A helical minibinder against the ribonuclease VapC1

The starting design is a 93-residue minibinder that lays its third helix across a mostly helical face of VapC1, a ribonuclease from Haemophilus influenzae. Nothing here was measured: all structures and binding outcomes are computed predictions.

Target: MIYMLDTNIIIYLMKNRPKIIAERVSQLLPNDRLVMSFITYAELIKGAFGSQNYEQSIRAIELLTERVNVLYPNEQICLHYGKWANTLKKQGRPIGNNDLWIACHALSLNAVLITHNVKEFQRITDLQWQDWTK

Starting design: MSKKEKIEEGLEEFDKKFDELLEKAKEIAPTKEFAKEAERDIEEAKKKVKKFNEENGSYEKVKNFYRRNHDALFVDFAIKVLGEVEELEKKNQ

Predicted structure:
Amino acid sequence: MIYMLDTNIIIYLMKNRPKIIAERVSQLLPNDRLVMSFITYAELIKGAFGSQNYEQSIRAIELLTERVNVLYPNEQICLHYGKWANTLKKQGRPIGNNDLWIACHALSLNAVLITHNVKEFQRITDLQWQDWTK
Amino acid sequence: MSKKEKIEEGLEEFDKKFDELLEKAKEIAPTKEFAKEAERDIEEAKKKVKKFNEENGSYEKVKNFYRRNHDALFVDFAIKVLGEVEELEKKNQ
């Protein structure tokens, strides 16, 4: 199974440091993969440029991506984005732009999105998601 | 080599790999307190692997348990360093 960490859960872990995340990672099967979208990676890099210590932040991101691999987009992400951006707009229930791209990346891979921002992602009914803080 | 000797040699290699991870964590540590916490976490992981070996005794199971615990600490340390520099502005998109 592919598990995609979103930006929200990574920020949550930075602030709260709950033990349950280490337990969840330790329970992964040999064929399970931890990944992040290139969108999440870009947001982490943006944070590094704004940090008190750019080099230390970059070193930490590099270590993280050794185990939480960065995936780049395939063509299907665009189809999912067109569908869901329009669907949510018609419902008057838009989602943040980067969050939508991340969700569509997970959809393109048939991945499970790992997030703490469940309420936003529930509206994308095709999306598999879990909240590892619970 | 006997099964017991293979497991013991493997446990020594796992301890070495845990120590290598600790060195990486110390290298990027933003504070002495972070480094002390990383040391405690590594020692706990070493003890957990040894206890698991006593209960299971299968090299393949012990290797997989080691790998999962090592990967969990690796991700945890990387995220903690990012959190301690406190300059990531990305949340709740």
């Amino acid at each position: 199974m592919i598990y995609m960490l979103d930006t929200n859960i990574i920020i949550y872990l930075m602030k709260n440091r709950p033990k349950i995340i280490a337990e969840r990672v330790s329970q992964l099967l040999p064929n399970d993969r931890l990944v992040m979208s290139f969108i999440t990676y870009a947001e982490l890099i943006k944070g590094a440029f704004g940090s008190q210590n750019y080099e230390q932040s970059i070193r930490a991101i590099e270590l993280l991506t050794e185990r939480v691999n960065v995936l780049y987009p395939n063509e299907q992400i665009c189809l999912h984005y067109g569908k869901w951006a329009n669907t949510l707009k018609k419902q008057g229930r838009p989602i943040g732009n980067n969050d939508l791209w991340i969700a569509c990346h997970a959809l393109s891979l048939n991945a499970v999105l790992i997030t703490h921002n469940v309420k936003e992602f529930q509206r994308i009914t095709d999306l598999q998601w879990q909240d590892w803080t619970k | 080599m006997s099964k017991k000797e293979k497991i013991e040699e493997g446990l020594e290699e796992f301890d070495k790999k845990f120590d290598e991870l600790l060195e990486k964590a110390k290298e990027i540590a933003p504070t002495k307190e972070f480094a002390k916490e990383a040391e405690r976490d590594i020692e706990e992981a070493k003890k957990k692997v040894k206890k698991f070996n006593e209960e299971n005794g299968s090299y393949e199971k012990v290797k997989n348990f080691y790998r999962r615990n090592h990967d969990a600490l690796f991700v945890d340390f990387a995220i903690k360093v990012l959190g301690e520099v406190e300059e990531l502005e990305k949340k709740n998109q």

Binder residues V75, A78, I79 and L82 form a nonpolar stripe against a target patch that includes L13, M14, A60, I61, L63 and L64. At the edges, binder D71 pairs with target R67, and I28, on the binder's first helix, rests against target R59 and L63.

The first design carries D76Y and V85Q, both on the third helix, and is predicted to bind far better than the start. D76 had no steady partner, whereas the tyrosine lies against target P18, K19 and A22. Q85 keeps the valine's contact with target Q56 and adds a hydrogen bond to target S57. Either the wider packing or the polar bond could account for the gain, and both swaps enter the running best.

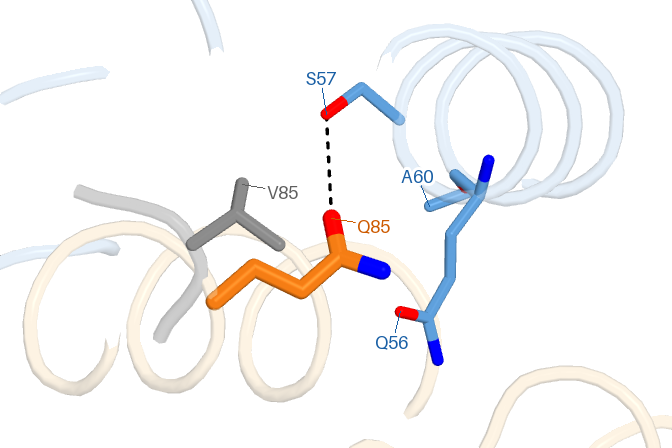
V85Q beside target Q56, S57 and A60, with the old side chain gray, the new one orange and target residues blue. These views use one predicted model apiece and draw its polar contacts as dashes; the text goes by what most predictions agree on, which may be fewer bonds.

Adding I28L and A78L is predicted to strengthen binding, and both are carried forward. L28 stays against target R59 and A60, though without the backbone hydrogen bond to target Q56. The larger L78 reaches target A60 as well as L63 and L64, which may fill out the nonpolar contact.

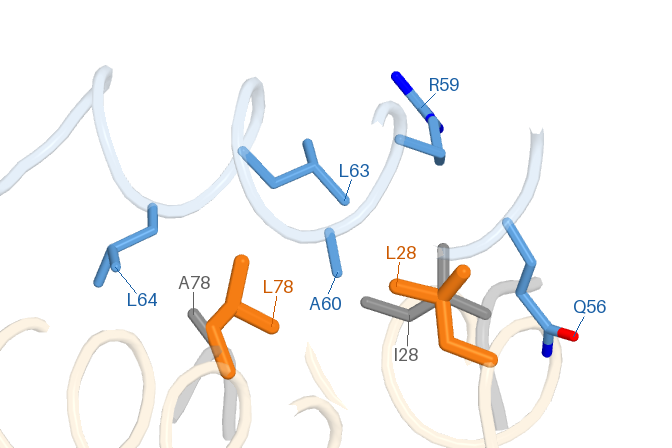
I28L and A78L among target Q56, R59, A60, L63 and L64.

E89D, near the end of the third helix, gives a better predicted binder and joins the running best. Like the glutamate, the aspartate hydrogen-bonds to the backbone of target Q52, but it also bonds to target S51. The shorter acid seems to fit this loop more closely here.

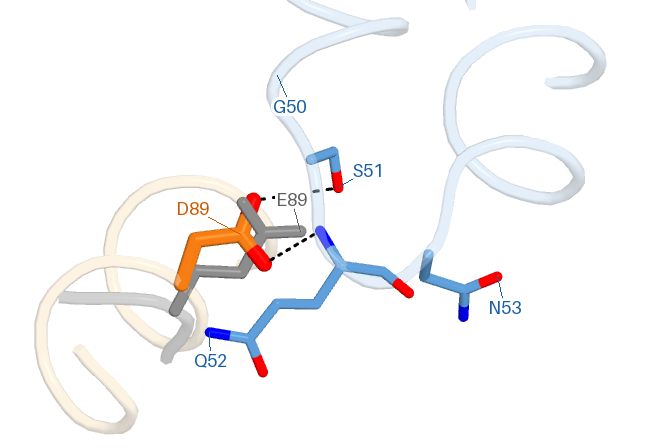
E89D at target G50, S51, Q52 and N53.

With R67Y and L82V, the design is predicted to bind far worse, so the running best stands. Binder R67 only grazed the target's L28 to P30 loop, while L82 sat among target M14, A60 and I61. The variant cannot be placed reliably, leaving its contacts unknown. Valine may be too short for that hollow, though the tyrosine could share the blame.

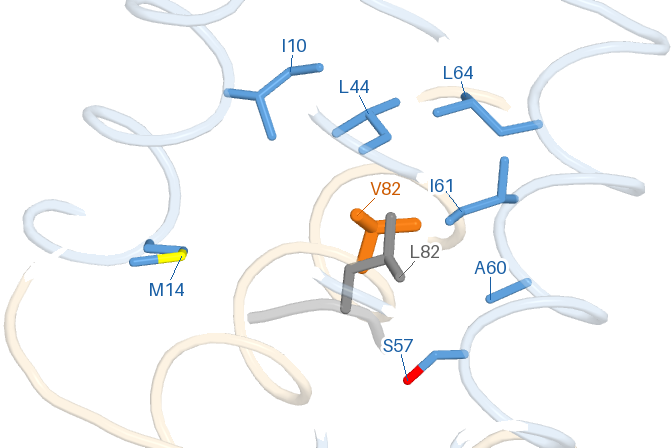
L82V with nearby target residues, including M14, A60 and I61.

L28I with I79L is predicted to weaken binding greatly, and neither is kept. I28 retains the leucine's partners. L79 holds target L13 but trades target M14 and I21 for I10 and L64, and binder Y76 leaves target P18 and K19. Although the size at 79 is unchanged, different branching may unsettle the neighboring packing.

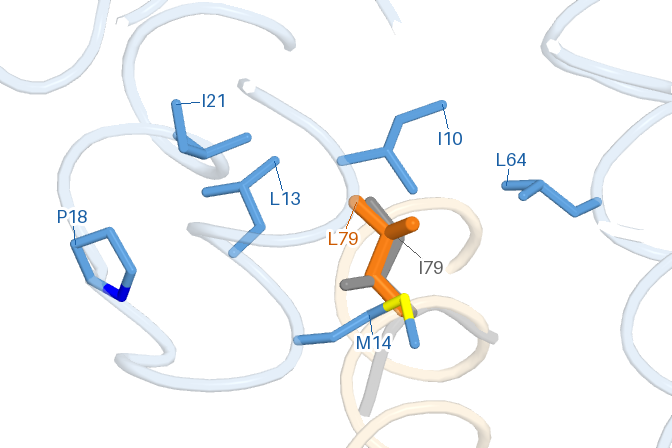
I79L among target I10, L13, M14, I21 and L64.

The design with L78V and D89L is a much poorer predicted binder and is set aside. The smaller V78 no longer reaches target L63. L89 lies against target G47, G50 and S51, giving up the aspartate's hydrogen bonds to the loop. Both lost packing and lost polar bonds are plausible costs.

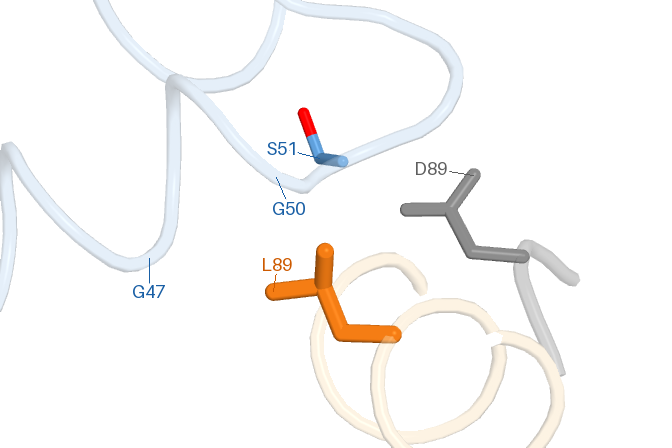
D89L near target G47, G50 and S51, with the old binder laid onto the new pose.

Together, L28I, F74L and L78A are predicted to strengthen binding, and all three pass into the running best. I28 keeps the same partners, A78 releases target A60, and L74 touches target L63 but no longer target R67. Binder D71 now lies against that arginine, and binder K24 forms a salt bridge with target E66. Since the other two swaps undo an earlier favorable pair, removing the ring at 74 is a likely contributor, though it is not tested alone.

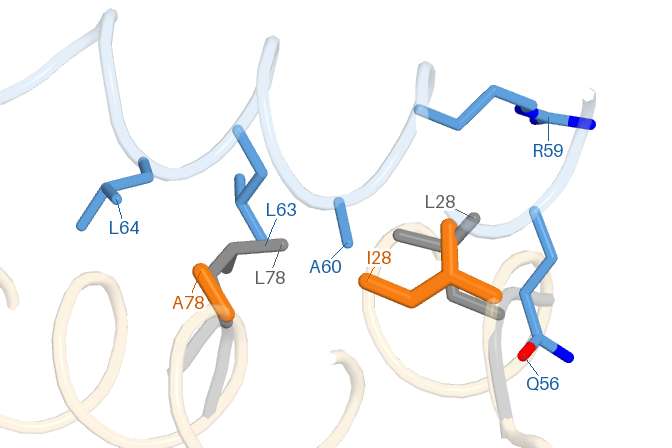
L28I and L78A among target Q56, R59, A60, L63 and L64.

A design bearing R68D and G83S is predicted to bind much more weakly and is dropped. D68 touches target S26 as the arginine did, and S83 presses on target M14, which the glycine hardly met. These contacts do not explain so large a loss; charge reversal and crowding near the nonpolar core are both possibilities.

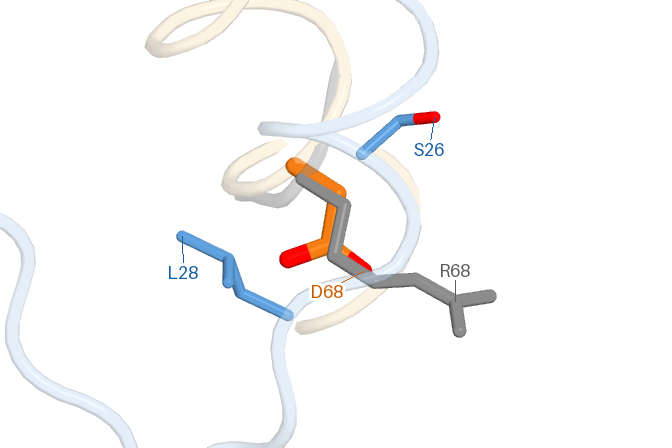
R68D beside target S26 and L28.

E12K and V81S yield a better predicted binder, which becomes the running best. Position 12, on the first helix, has no steady target contact with either residue. V81 rested on target Q56 and A60, which the serine only brushes, and binder Q85 now hydrogen-bonds to that glutamine. The smaller residue may make room for this bond, but the contacts leave the cause uncertain.

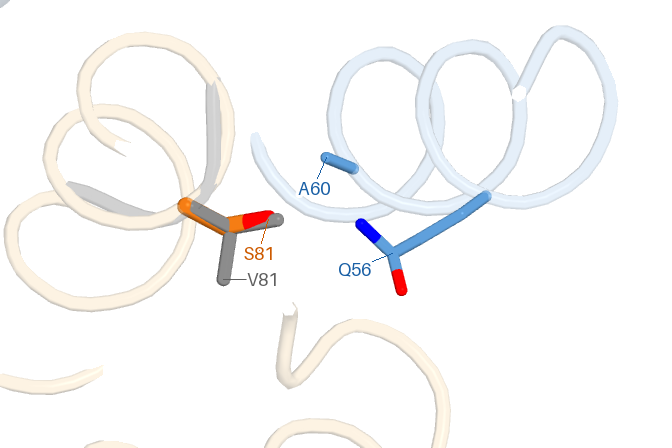
V81S beside target Q56 and A60.

D89E leaves predicted binding about the same, so the aspartate stays. The glutamate loses the hydrogen bond to target S51 but still touches that residue and bonds to the backbone of target Q52. Aspartate's earlier advantage apparently depends on the surrounding design.

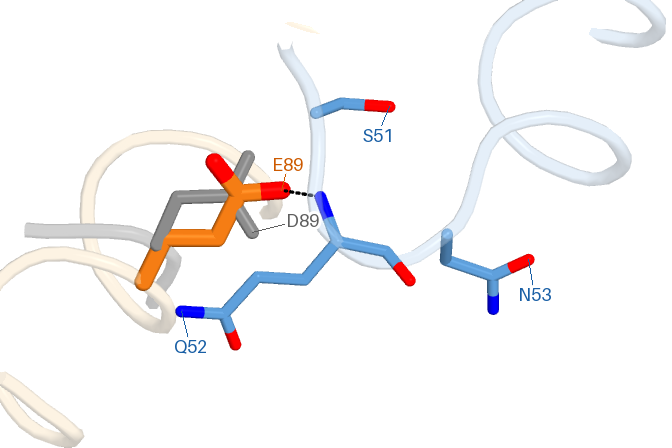
D89E at target S51, Q52 and N53.

With K24N and I28Q on the first helix, the design is predicted to bind worse and is not kept. N24 exchanges the salt bridge with target E66 for a hydrogen bond to target R59. Q28 gains a backbone hydrogen bond to target Q56 but sets a polar side chain against target A60 and L63. Binder L74 and A78 both lose target L63, so the new bonds may not repay the lost packing and charge pairing.

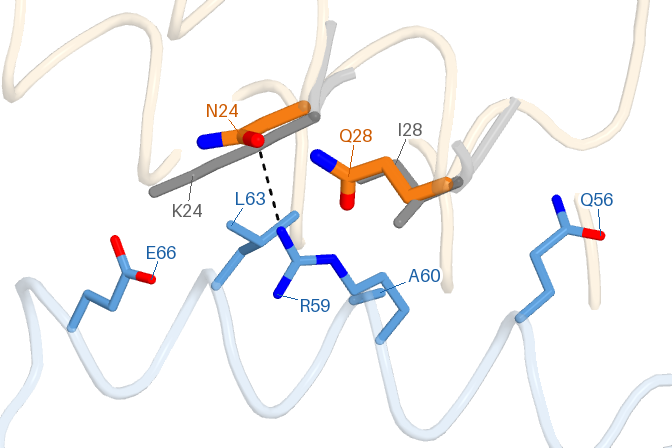
I28Q and K24N among target Q56, R59, A60, L63 and E66.

L74I and Y76K make little difference to predicted binding, and the running best is unchanged. I74 keeps target L63 and adds target R67. K76 loses the tyrosine's contact with target K19 but still covers target P18 and A22, suggesting that its long carbon chain can stand in for the ring.

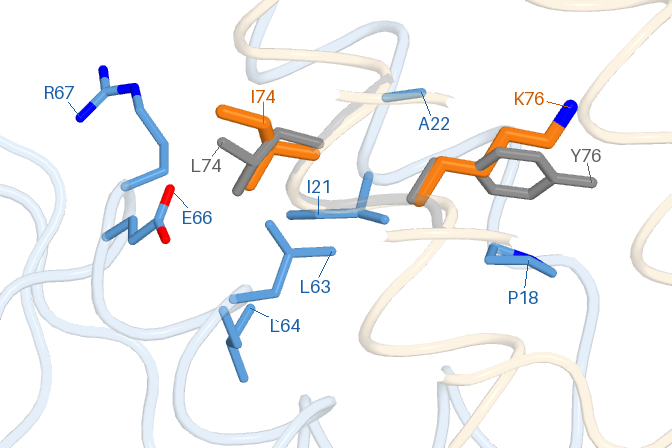
Y76K and L74I with target residues including P18, A22, L63 and R67.

Combining L21M, I28Q and I79V gives a poorer predicted binder, which is set aside. Binder position 21 makes little or no contact either way, and Q28 again lies against target A60 and L63. V79 keeps target L13, M14 and I21 but falls short of target L64. A less filled core or the polar residue at 28 could be responsible.

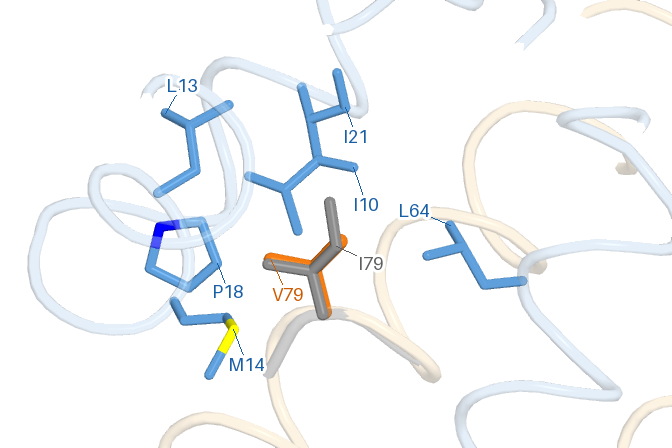
I79V among target L13, M14, I21 and L64.

V75F alone is predicted to weaken binding, and the valine stays. It sat against target I21, V25, L64 and R67; the ring leaves that arginine and reaches further, to target L5, L13, A22 and V68. Meanwhile binder D71 loses its salt bridge and binder A72 loses target V25. The ring touches more of the target, but probably at the expense of how the helix sits.

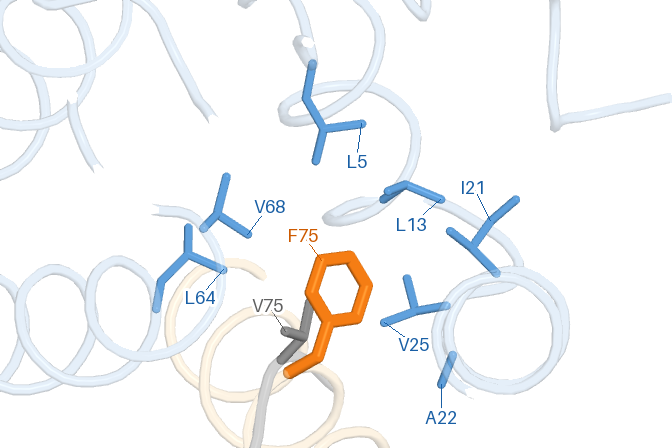
V75F among target L5, L13, I21, A22, V25, L64 and V68.

The design with Y76E, Q85Y and Q93S is predicted to bind about as well as the running best and does not replace it. E76 keeps the tyrosine's partners and adds a salt bridge with target K19. Y85 lies on target N53 and Q56 without the glutamine's hydrogen bond, and the binder's terminal residue only skims target Q52 either way. A gain and a loss may cancel, or each swap may matter little.

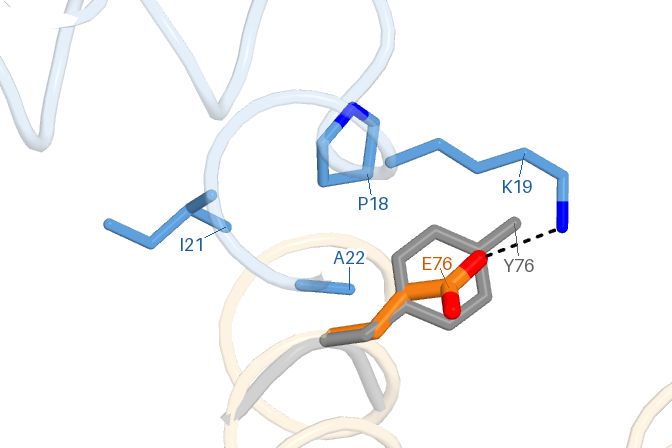
Y76E beside target P18, K19, I21 and A22.

The best design overall is the one completed by E12K and V81S, which also retains F74L, D76Y, V85Q and E89D. It is predicted to bind far better than the start, with a confidently modelled interface.

Final design: MSKKEKIEEGLKEFDKKFDELLEKAKEIAPTKEFAKEAERDIEEAKKKVKKFNEENGSYEKVKNFYRRNHDALLVYFAIKSLGEQEELDKKNQ

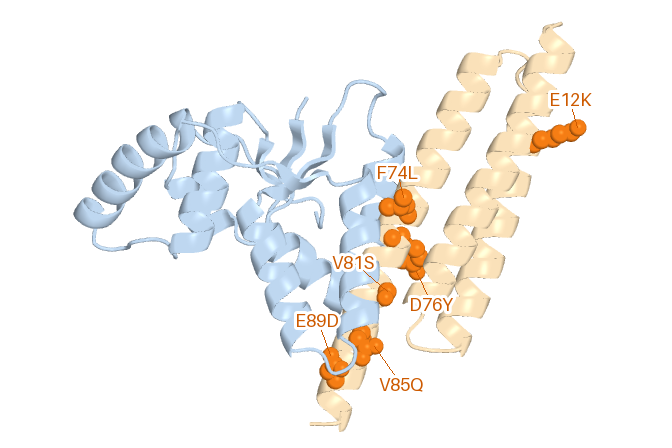
The whole final complex, with the target pale blue, the binder pale orange and side chains that differ from the start as orange spheres.

The predictions favor a helix with a closely fitted aliphatic core: binder V75 against target I21, V25 and L64, binder I79 against target L13, M14, I21 and L64, and binder L82 against target M14, A60 and I61. Beside this core, they favor leucine or isoleucine at 74 together with alanine at 78, and a nonpolar residue at 28.

At the rim, binder position 76 appears to need enough length to cover target P18 and A22, with tyrosine, lysine and glutamate all serving in the combinations tried. An acid at 89 suits the target's S51 and Q52 loop. The best design also has a small residue at 81, a hydrogen-bonding glutamine at 85, and salt bridges from binder K24 and D71 to target E66 and R67.

The clearest thing to avoid is a bulky ring at 75. Less certainly, because the swaps come in groups, the predictions disfavor shortening or rebranching 79, valine at 82, glutamine at 28, L78V with D89L, and R68D with G83S.